Editing a nanobody against a gamma-butyrobetaine hydroxylase-like domain

The nanobody covers a surface of strands and adjoining loops, where hydrophobic side chains lie beside exposed backbone and acidic residues. The target is a gamma-butyrobetaine hydroxylase-like N-terminal domain-containing protein from Ignavibacteria, possibly just one domain of it. All structures and binding effects here are computed, not measured.

Target sequence: MLPITIKVKEGKFLFVEWDDKTTNAIKLKNLRHFCPCASCKSDREQYSKSYIPIFNDDQVTLSDIEVIGHYAVKIIWKDGHAAGIYEFGFLKQLSDKNQK

Starting nanobody: QVQLVETGGGLVQAGGSLRLSCAASGSTFSIDDMGWFRQAPGKEREFVATIESSGGTIYYADSVKGRFTISRDNGKNMVYLQMHSLKPEDTAIYYCAAFVRGRDTDPTLYMYWGQGTQVTVSS

Modelled complex:
């Protein structure tokens, strides 16, 4: 399953349209919170049960999106964090419906 | 805003060679990665090769490594697929793909596809 379009909507969601014409929405705060990089994974493991992260605007504003190979995107945040490589399957799992 | 046109497909005997070309037009300054995918009848579209715009990092599917070579001419907005040692199982429609970053209000990534070019490898 390959994305056709990945874009920010309403300043709050990452929308993904897939090659089967389905769409998903991911809250930007959840996209940042569940960044798959090693540092962010480690942080979540320390605080995951009772911690609700508080992000400033730059931490949840995208600066850029890059394609990695044929399987993932790298998300570049306005605060300079760019270590997260989000596989397309992982993006689908982060659907807003699964984060409520 | 990006159009892709493939050329160079055709009929070739097993063991033969073909060179596919893809020309990008439109808002090409925003193109990041370009590549090739293929689809045989009754099968899903599969990855063949990609090449990044800067640094030239290249990825190949295992089934084509050592036989196919992707290259890119950024000055002409062209990507090429040189195919050698062609096998009947390489028979497919070959699609050019381009990943384009749009920046109207917020970052956007688009994946554009060409119309495809038929490659038929006879035994």
């Amino acid at each position: 399953m390959l994305p056709i379009t990945i874009k920010v909507k309403e300043g709050k969601f990452l929308f993904v349209e897939w090659d089967d014409k389905t769409t998903n929405a991911i809250k930007l705060k959840n996209l940042r919170h569940f960044c798959p990089c090693a540092s962010c994974k480690s942080d979540r493991e320390q605080y995951s049960k009772s911690y609700i992260p508080i992000f400033n605007d730059d931490q949840v504003t995208l600066s850029d999106i890059e394609v990695i190979g044929h399987y993932a995107v790298k998300i570049i945040w306005k605060d300079g964090h760019a270590a997260g490589i989000y596989e397309f399957g992982f993006l689908k799992q982060l659907s807003d419906k699964n984060q409520k | 805003q990006v159009q892709l046109v493939e050329t160079g497909g055709g009929l070739v005997q097993a063991g033969g060679s073909l060179r596919l070309s893809c020309a990008a037009s439109g808002s090409t300054f925003s193109i990041d990665d370009m590549g090739w995918f293929r689809q045989a009848p009754g099968k899903e579209r599969e990855f063949v090769a990609t090449i990044e715009s800067s640094g030239g990092t290249i990825y190949y599917a295992d089934s084509v490594k050592g036989r196919f070579t992707i290259s890119r001419d950024n000055g002409k907005n062209m990507v090429y697929l040189q195919m050698h040692s062609l096998k009947p199982e390489d028979t497919a429609i070959y699609y050019c793909a381009a990943f384009v970053r749009g920046r109207d209000t917020d970052p956007t990534l688009y994946m554009y596809w060409g119309q495809g070019t038929q490659v038929t490898v006879s035994s």

Numbering runs sequentially along each chain and follows no antibody scheme. Every edit is to the nanobody, and each variant is compared with the template, the best design so far.

1. With tyrosine in place of Phe99 in CDR3, predicted affinity rises sharply. The ring still rests on target Val67 and now also hydrogen-bonds to the backbone of target Pro3, while nanobody Met111 gains contact with target Leu2. The added hydroxyl probably supplies a polar anchor without sacrificing hydrophobic contact. This variant becomes the template.

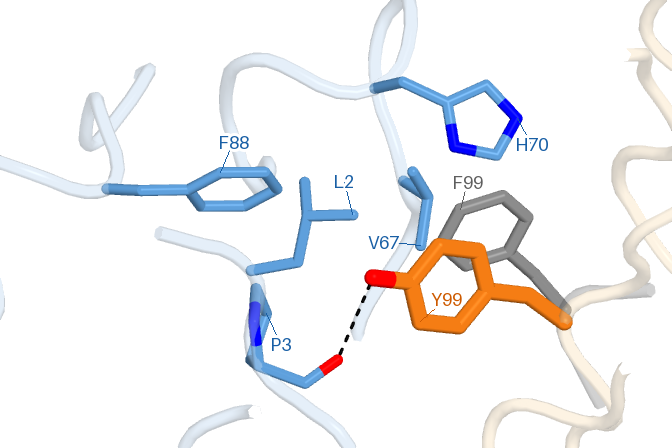
Tyrosine (orange) in place of Phe99 (gray), with target Leu2, Pro3, Val67, His70 and Phe88 (blue). Dashes in these pictures mark polar contacts in a single prediction; only those that persist from model to model count as bonds in the text.

2. Arginine in place of Thr50 in CDR2 is predicted to diminish binding greatly. Threonine only grazes target Gly69 and His70, yet with arginine the complex cannot be modelled reliably. This spot may tolerate a long, charged side chain poorly. The template stays.

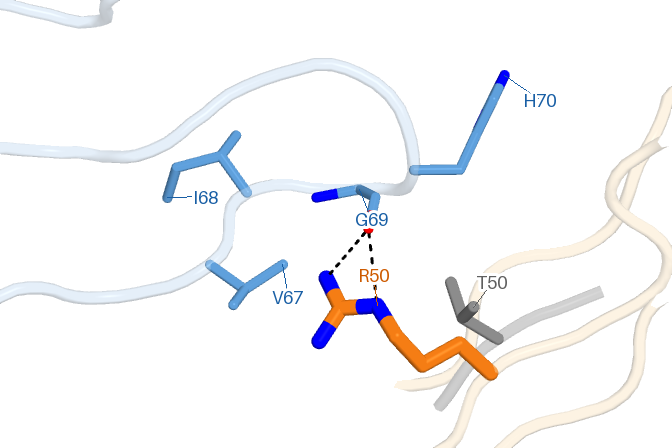
Arginine in place of Thr50, with target Val67, Ile68, Gly69 and His70.

3. This variant has aspartate in place of Thr50, valine in place of Thr108 and aspartate in place of Leu109. Predicted affinity falls steeply, and no dependable binding arrangement emerges. In the template, CDR3's Thr108 lies against target Lys7, and Leu109 against target Ile6, Ile65 and Val67. Burying a charge among those hydrophobic residues is probably costly, though any of the edits could contribute. None is kept.

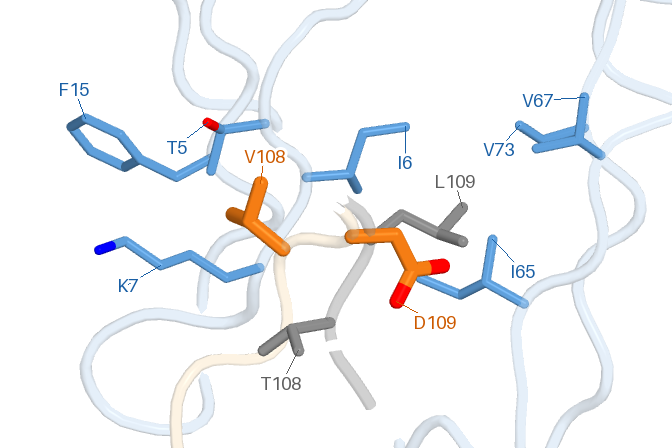
Aspartate in place of Leu109 and valine in place of Thr108, overlaid on the template's pose near target Ile6, Lys7, Ile65 and Val67.

4. CDR3 takes tryptophan in place of Asp106, asparagine in place of Thr108 and phenylalanine in place of Met111. Together they are predicted to diminish binding severely. Tryptophan keeps the contact with target Val8, asparagine adds a hydrogen bond to that residue's backbone, and phenylalanine leaves target Leu2 while reaching Pro3, Ile6, Val67 and Phe88. However, nanobody Tyr99 loses its hydrogen bond, and Pro107 loses target Leu62 and Ser63. The added bulk may unseat the loop, so new contacts come at the expense of old ones. The template is unchanged.

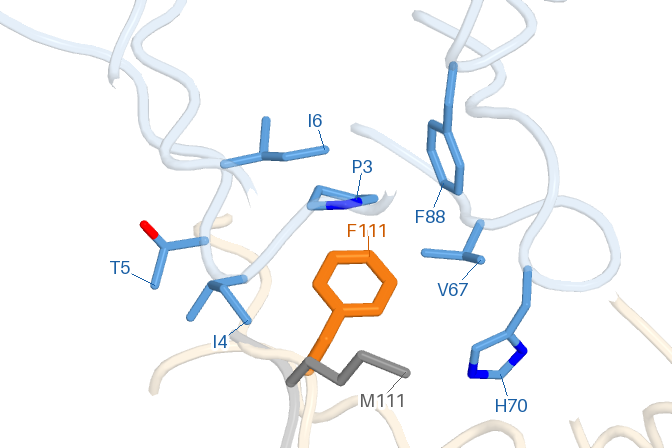
Phenylalanine in place of Met111, with target Pro3, Ile4, Ile6, Val67 and Phe88.

5. With histidine in place of Thr50, proline in place of Tyr59 and serine in place of Leu109, predicted affinity falls a long way. The nanobody's placement becomes uncertain. The edits remove the CDR2 ring that lies on target Gly69 and the leucine that covers the hydrophobic patch, and either loss could matter, as could the histidine. All are dropped.

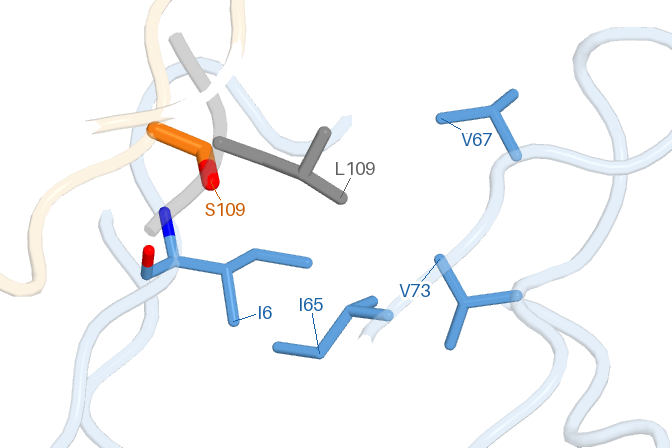
Serine in place of Leu109, overlaid on the template's pose with target Ile6, Ile65, Val67 and Val73.

6. Serine in place of Asp33 in CDR1, paired with arginine in place of Tyr110 in CDR3, is predicted to boost binding. Serine brushes target Val67, where aspartate also brushed Ile68 and Gly69. Arginine only skims target Ile4 and Thr5, whereas tyrosine sat against Thr5. Nanobody Asp32 gains contact with target Glu66. The contacts explain little, although a less negative nanobody may suit the target's acidic Asp64 and Glu66. Both edits enter the template.

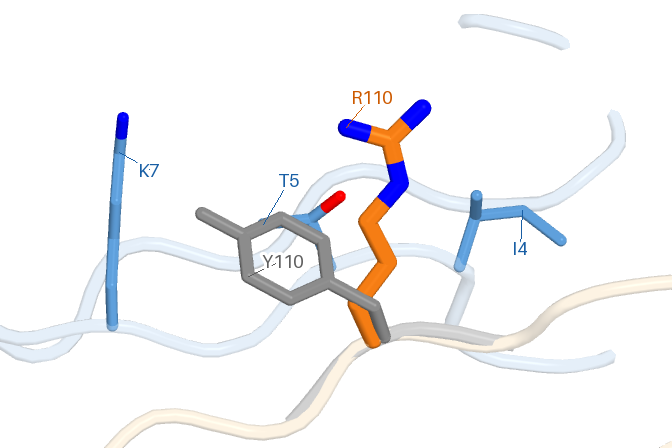
Arginine in place of Tyr110, with target Ile4, Thr5 and Lys7.

7. Next come valine in place of Tyr59 and phenylalanine in place of Leu109, and predicted affinity falls markedly. Valine makes no lasting contact where tyrosine lay on target Gly69 and Tyr71. Phenylalanine keeps the backbone hydrogen bond to target Ile6 but shifts from Ile65 to Ile6 and Val67. Nanobody Asp32 and Glu52 lose their hydrogen bonds to the backbone of target Val67 and Gly69, respectively, suggesting that this side of the interface loosens. The template stands.

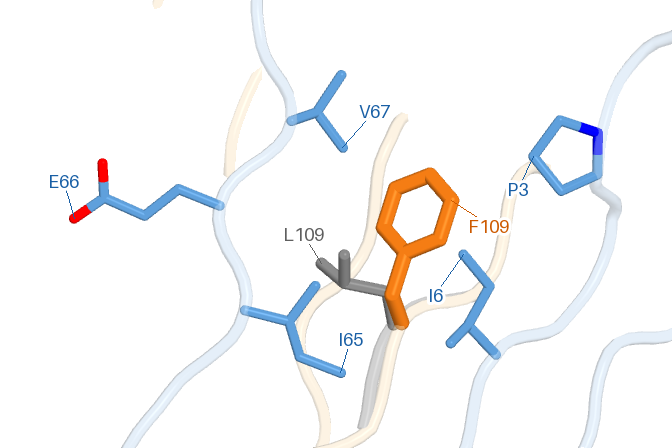
Phenylalanine in place of Leu109, with target Ile6, Ile65, Glu66 and Val67.

8. Asparagine in place of Tyr59 and valine in place of Tyr99 are predicted to diminish binding heavily. The model cannot settle on a complex. These shorter side chains probably cannot stand in for the rings on target Gly69 and Val67, and valine has no hydroxyl to offer target Pro3. Neither edit is retained.

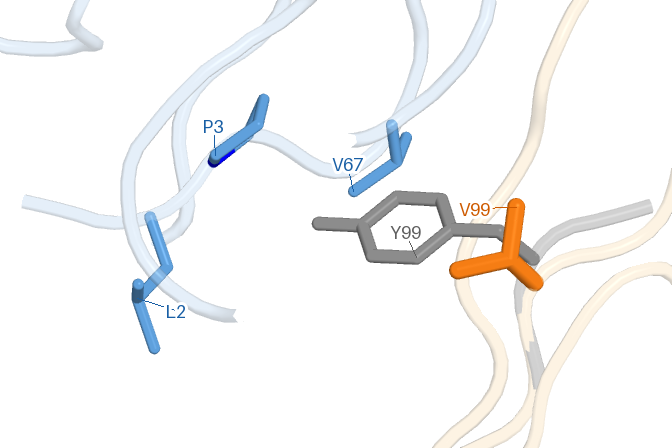
Valine in place of Tyr99, with target Leu2, Pro3 and Val67.

9. When the nanobody carries threonine in place of Glu52 and asparagine in place of Pro107, predicted affinity falls sharply. Threonine loses the hydrogen bond to target Gly69 and merely grazes Glu66. Proline fitted against target Leu62, Ser63 and Asp64, whereas asparagine makes only glancing contacts, and nanobody Asp106 lets go of target Val8. Proline's rigid ring may help hold CDR3 in shape, though the lost hydrogen bond could matter as much. The template remains.

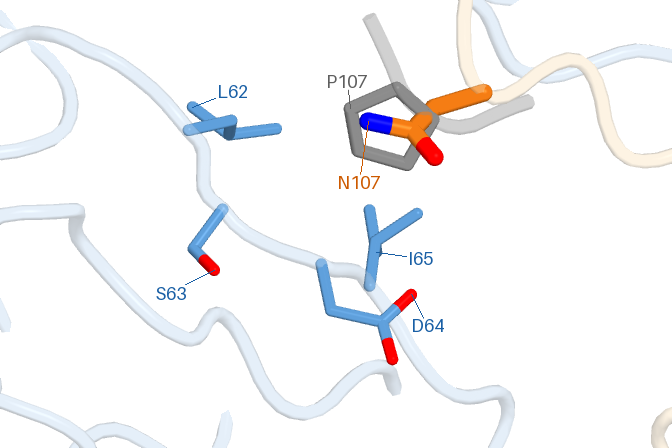
Asparagine in place of Pro107, with target Leu62, Ser63, Asp64 and Ile65.

10. Leucine in place of Asp106, combined with tyrosine in place of Met111, is predicted to diminish binding greatly. Leucine still meets target Val8, and tyrosine preserves methionine's contacts with target Leu2 and Ile4, including the backbone hydrogen bond to Ile4. These unchanged contacts do not account for the loss. The pair is discarded.

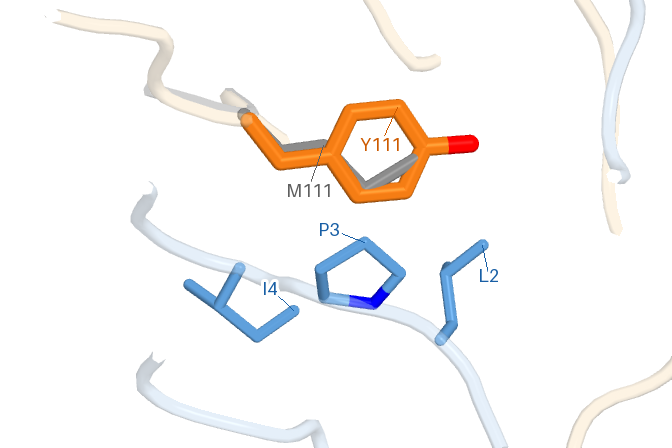
Tyrosine in place of Met111, with target Leu2, Pro3 and Ile4.

11. With tyrosine in place of Arg101 and isoleucine in place of Leu109, both in CDR3, predicted affinity falls. Arginine lightly touched target Asp64, Ile65 and Glu66, and tyrosine no longer reaches Glu66. Isoleucine keeps the backbone bond and adds contact with target Val67, but nanobody Asp32 loses target Glu66 and Pro107 loses Ser63. Removing a positive charge near the acids, or changing the branching at position 109, could be responsible. The template carries on.

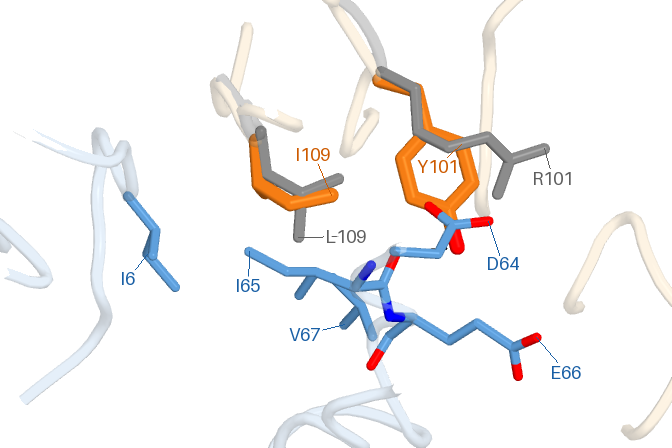
Tyrosine in place of Arg101 and isoleucine in place of Leu109, with target Ile6, Asp64, Ile65, Glu66 and Val67.

12. On its own, tyrosine in place of Met111 is predicted to diminish binding. Contacts with target Leu2 and Ile4 persist, so the cause is unclear, though a rigid ring may fit less comfortably than a flexible chain. The loss is smaller than in variant 10, implying that leucine at position 106 adds a cost there. The edit is set aside.

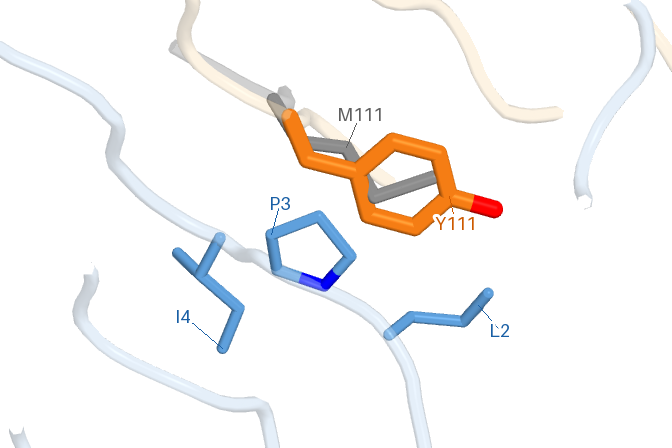
Tyrosine in place of Met111, beside target Leu2, Pro3 and Ile4.

13. This variant combines alanine in place of Pro107, arginine in place of Leu109 and serine in place of Arg110. Predicted affinity falls steeply. The new arginine forms a salt bridge with target Asp64 and a hydrogen bond to the backbone of Ile65. Alanine, however, gives up target Leu62 and Ser63, while serine stays as peripheral as its predecessor. The polar gains may not repay the loss of proline's fit and the cost of a charge beside hydrophobic residues. The template holds.

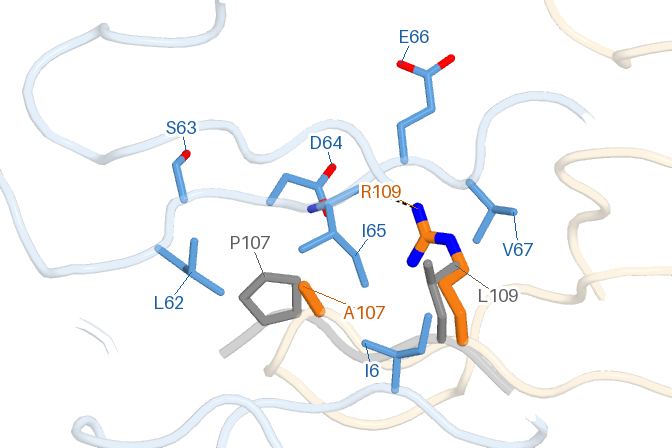
Arginine in place of Leu109 and alanine in place of Pro107, with target Leu62, Ser63, Asp64, Ile65 and Val67.

14. Isoleucine in place of Tyr99 and alanine in place of Thr108 are predicted to diminish binding severely. Alanine still touches target Lys7 and isoleucine still touches Val67, but the contact and hydrogen bond with target Pro3 vanish. So do the hydrogen bonds from nanobody Asp32 and Glu52. Hydrophobicity alone seems insufficient at position 99, although the alanine may share the blame. Neither goes forward.

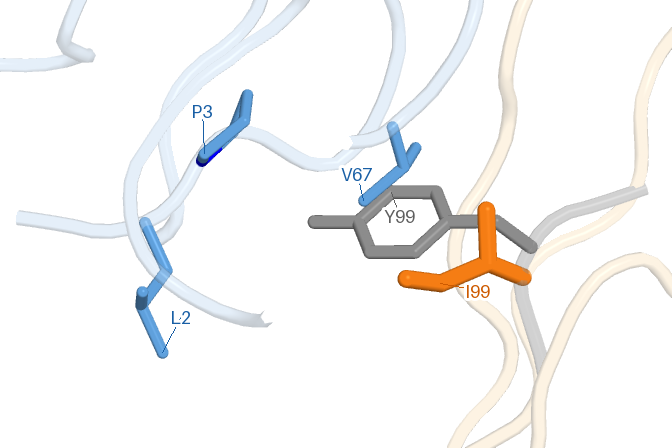
Isoleucine in place of Tyr99, with target Leu2, Pro3 and Val67.

15. Predicted affinity, with tyrosine in place of Asp32 in CDR1, falls dramatically. Aspartate sits against target Glu66 and hydrogen-bonds to the backbone of Val67, while the tyrosine variant yields no trustworthy complex. A large ring probably cannot reproduce that close polar fit. The template keeps aspartate.

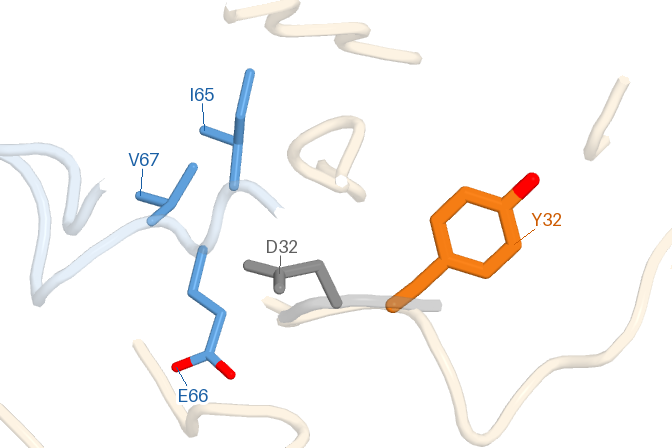
Tyrosine in place of Asp32, overlaid on the template's pose with target Ile65, Glu66 and Val67.

16. Aspartate in place of Tyr59, together with alanine in place of Tyr99, is predicted to diminish binding greatly. As in variant 8, removing both rings leaves the nanobody without a well-defined position. These small replacements probably leave target Gly69, Pro3 and Val67 poorly covered. The template is retained.

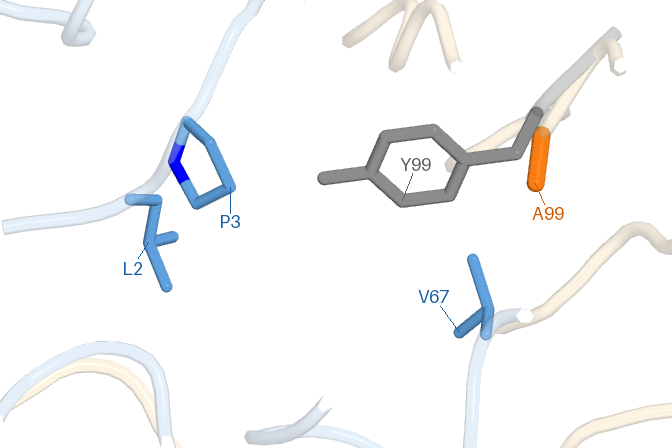
Alanine in place of Tyr99, with target Leu2, Pro3 and Val67.

17. With arginine in place of Ser54 in CDR2, leucine in place of Arg101 and leucine in place of Met111, predicted affinity rises. Serine had no stable contact, but arginine forms salt bridges with target Asp64 and Glu66 and hydrogen-bonds to the backbone of Ile65. Leu101 only grazes the target, and Leu111 preserves methionine's contacts. Nanobody Arg103 also pairs with target Asp64, although Glu52 now lies close to the like-charged target Glu66 and Asp32 loses contact with it. Better charge pairing plausibly explains the gain, but no edit is tested alone. All three are adopted.

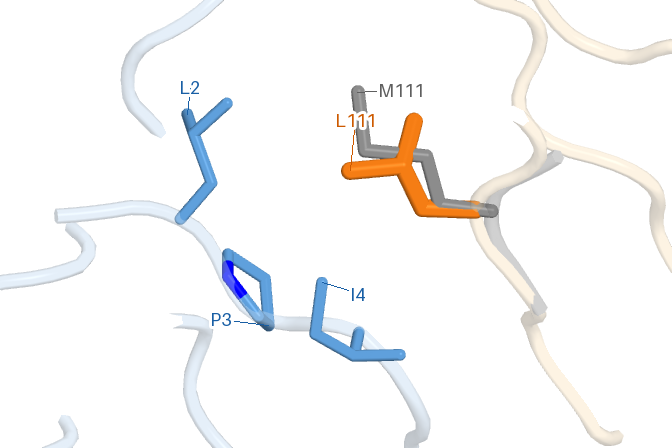
Leucine in place of Met111, with target Leu2, Pro3 and Ile4.

Variant 17 is the best design overall, with predicted affinity far above the start and a confidently modelled interface. It carries the edits Ser33, Arg54, Tyr99, Leu101, Arg110 and Leu111.

Final nanobody: QVQLVETGGGLVQAGGSLRLSCAASGSTFSIDSMGWFRQAPGKEREFVATIESRGGTIYYADSVKGRFTISRDNGKNMVYLQMHSLKPEDTAIYYCAAYVLGRDTDPTLRLYWGQGTQVTVSS

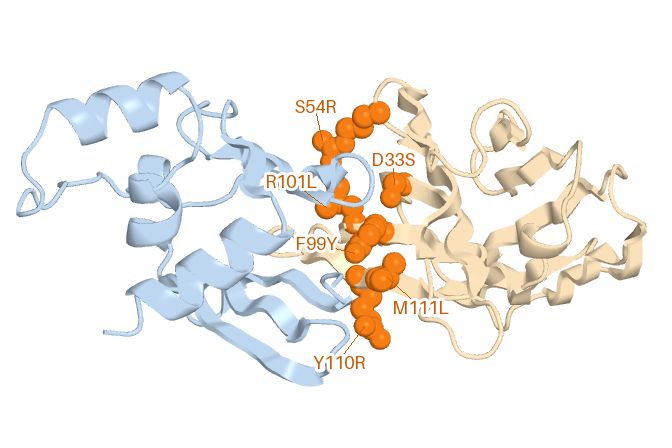
The final complex, with the target in pale blue, the nanobody in pale orange and the changed side chains as orange spheres.

Against this target, the predictions favor a CDR3 whose backbone pairs with target Ile4 and Ile6, with aliphatic side chains at nanobody positions 109 and 111 covering the hydrophobic patch and Pro107 lying along target Leu62 to Ile65. The clearest preference is tyrosine at 99, which combines contact with target Val67 and a hydrogen bond to Pro3. The predictions also favor keeping nanobody Asp32 and Glu52 for their bonds to the target backbone, Thr50 and Tyr59 against target Gly69, and arginines at 54 and 103 facing the acidic Asp64 and Glu66.

Avoid arginine at nanobody position 50 and tyrosine at 32 or 111, each of which lowers predicted affinity on its own. Evidence from combined edits also argues against removing the rings at 59, 99 and 107, putting polar or charged residues at 109, and adding bulk at 106.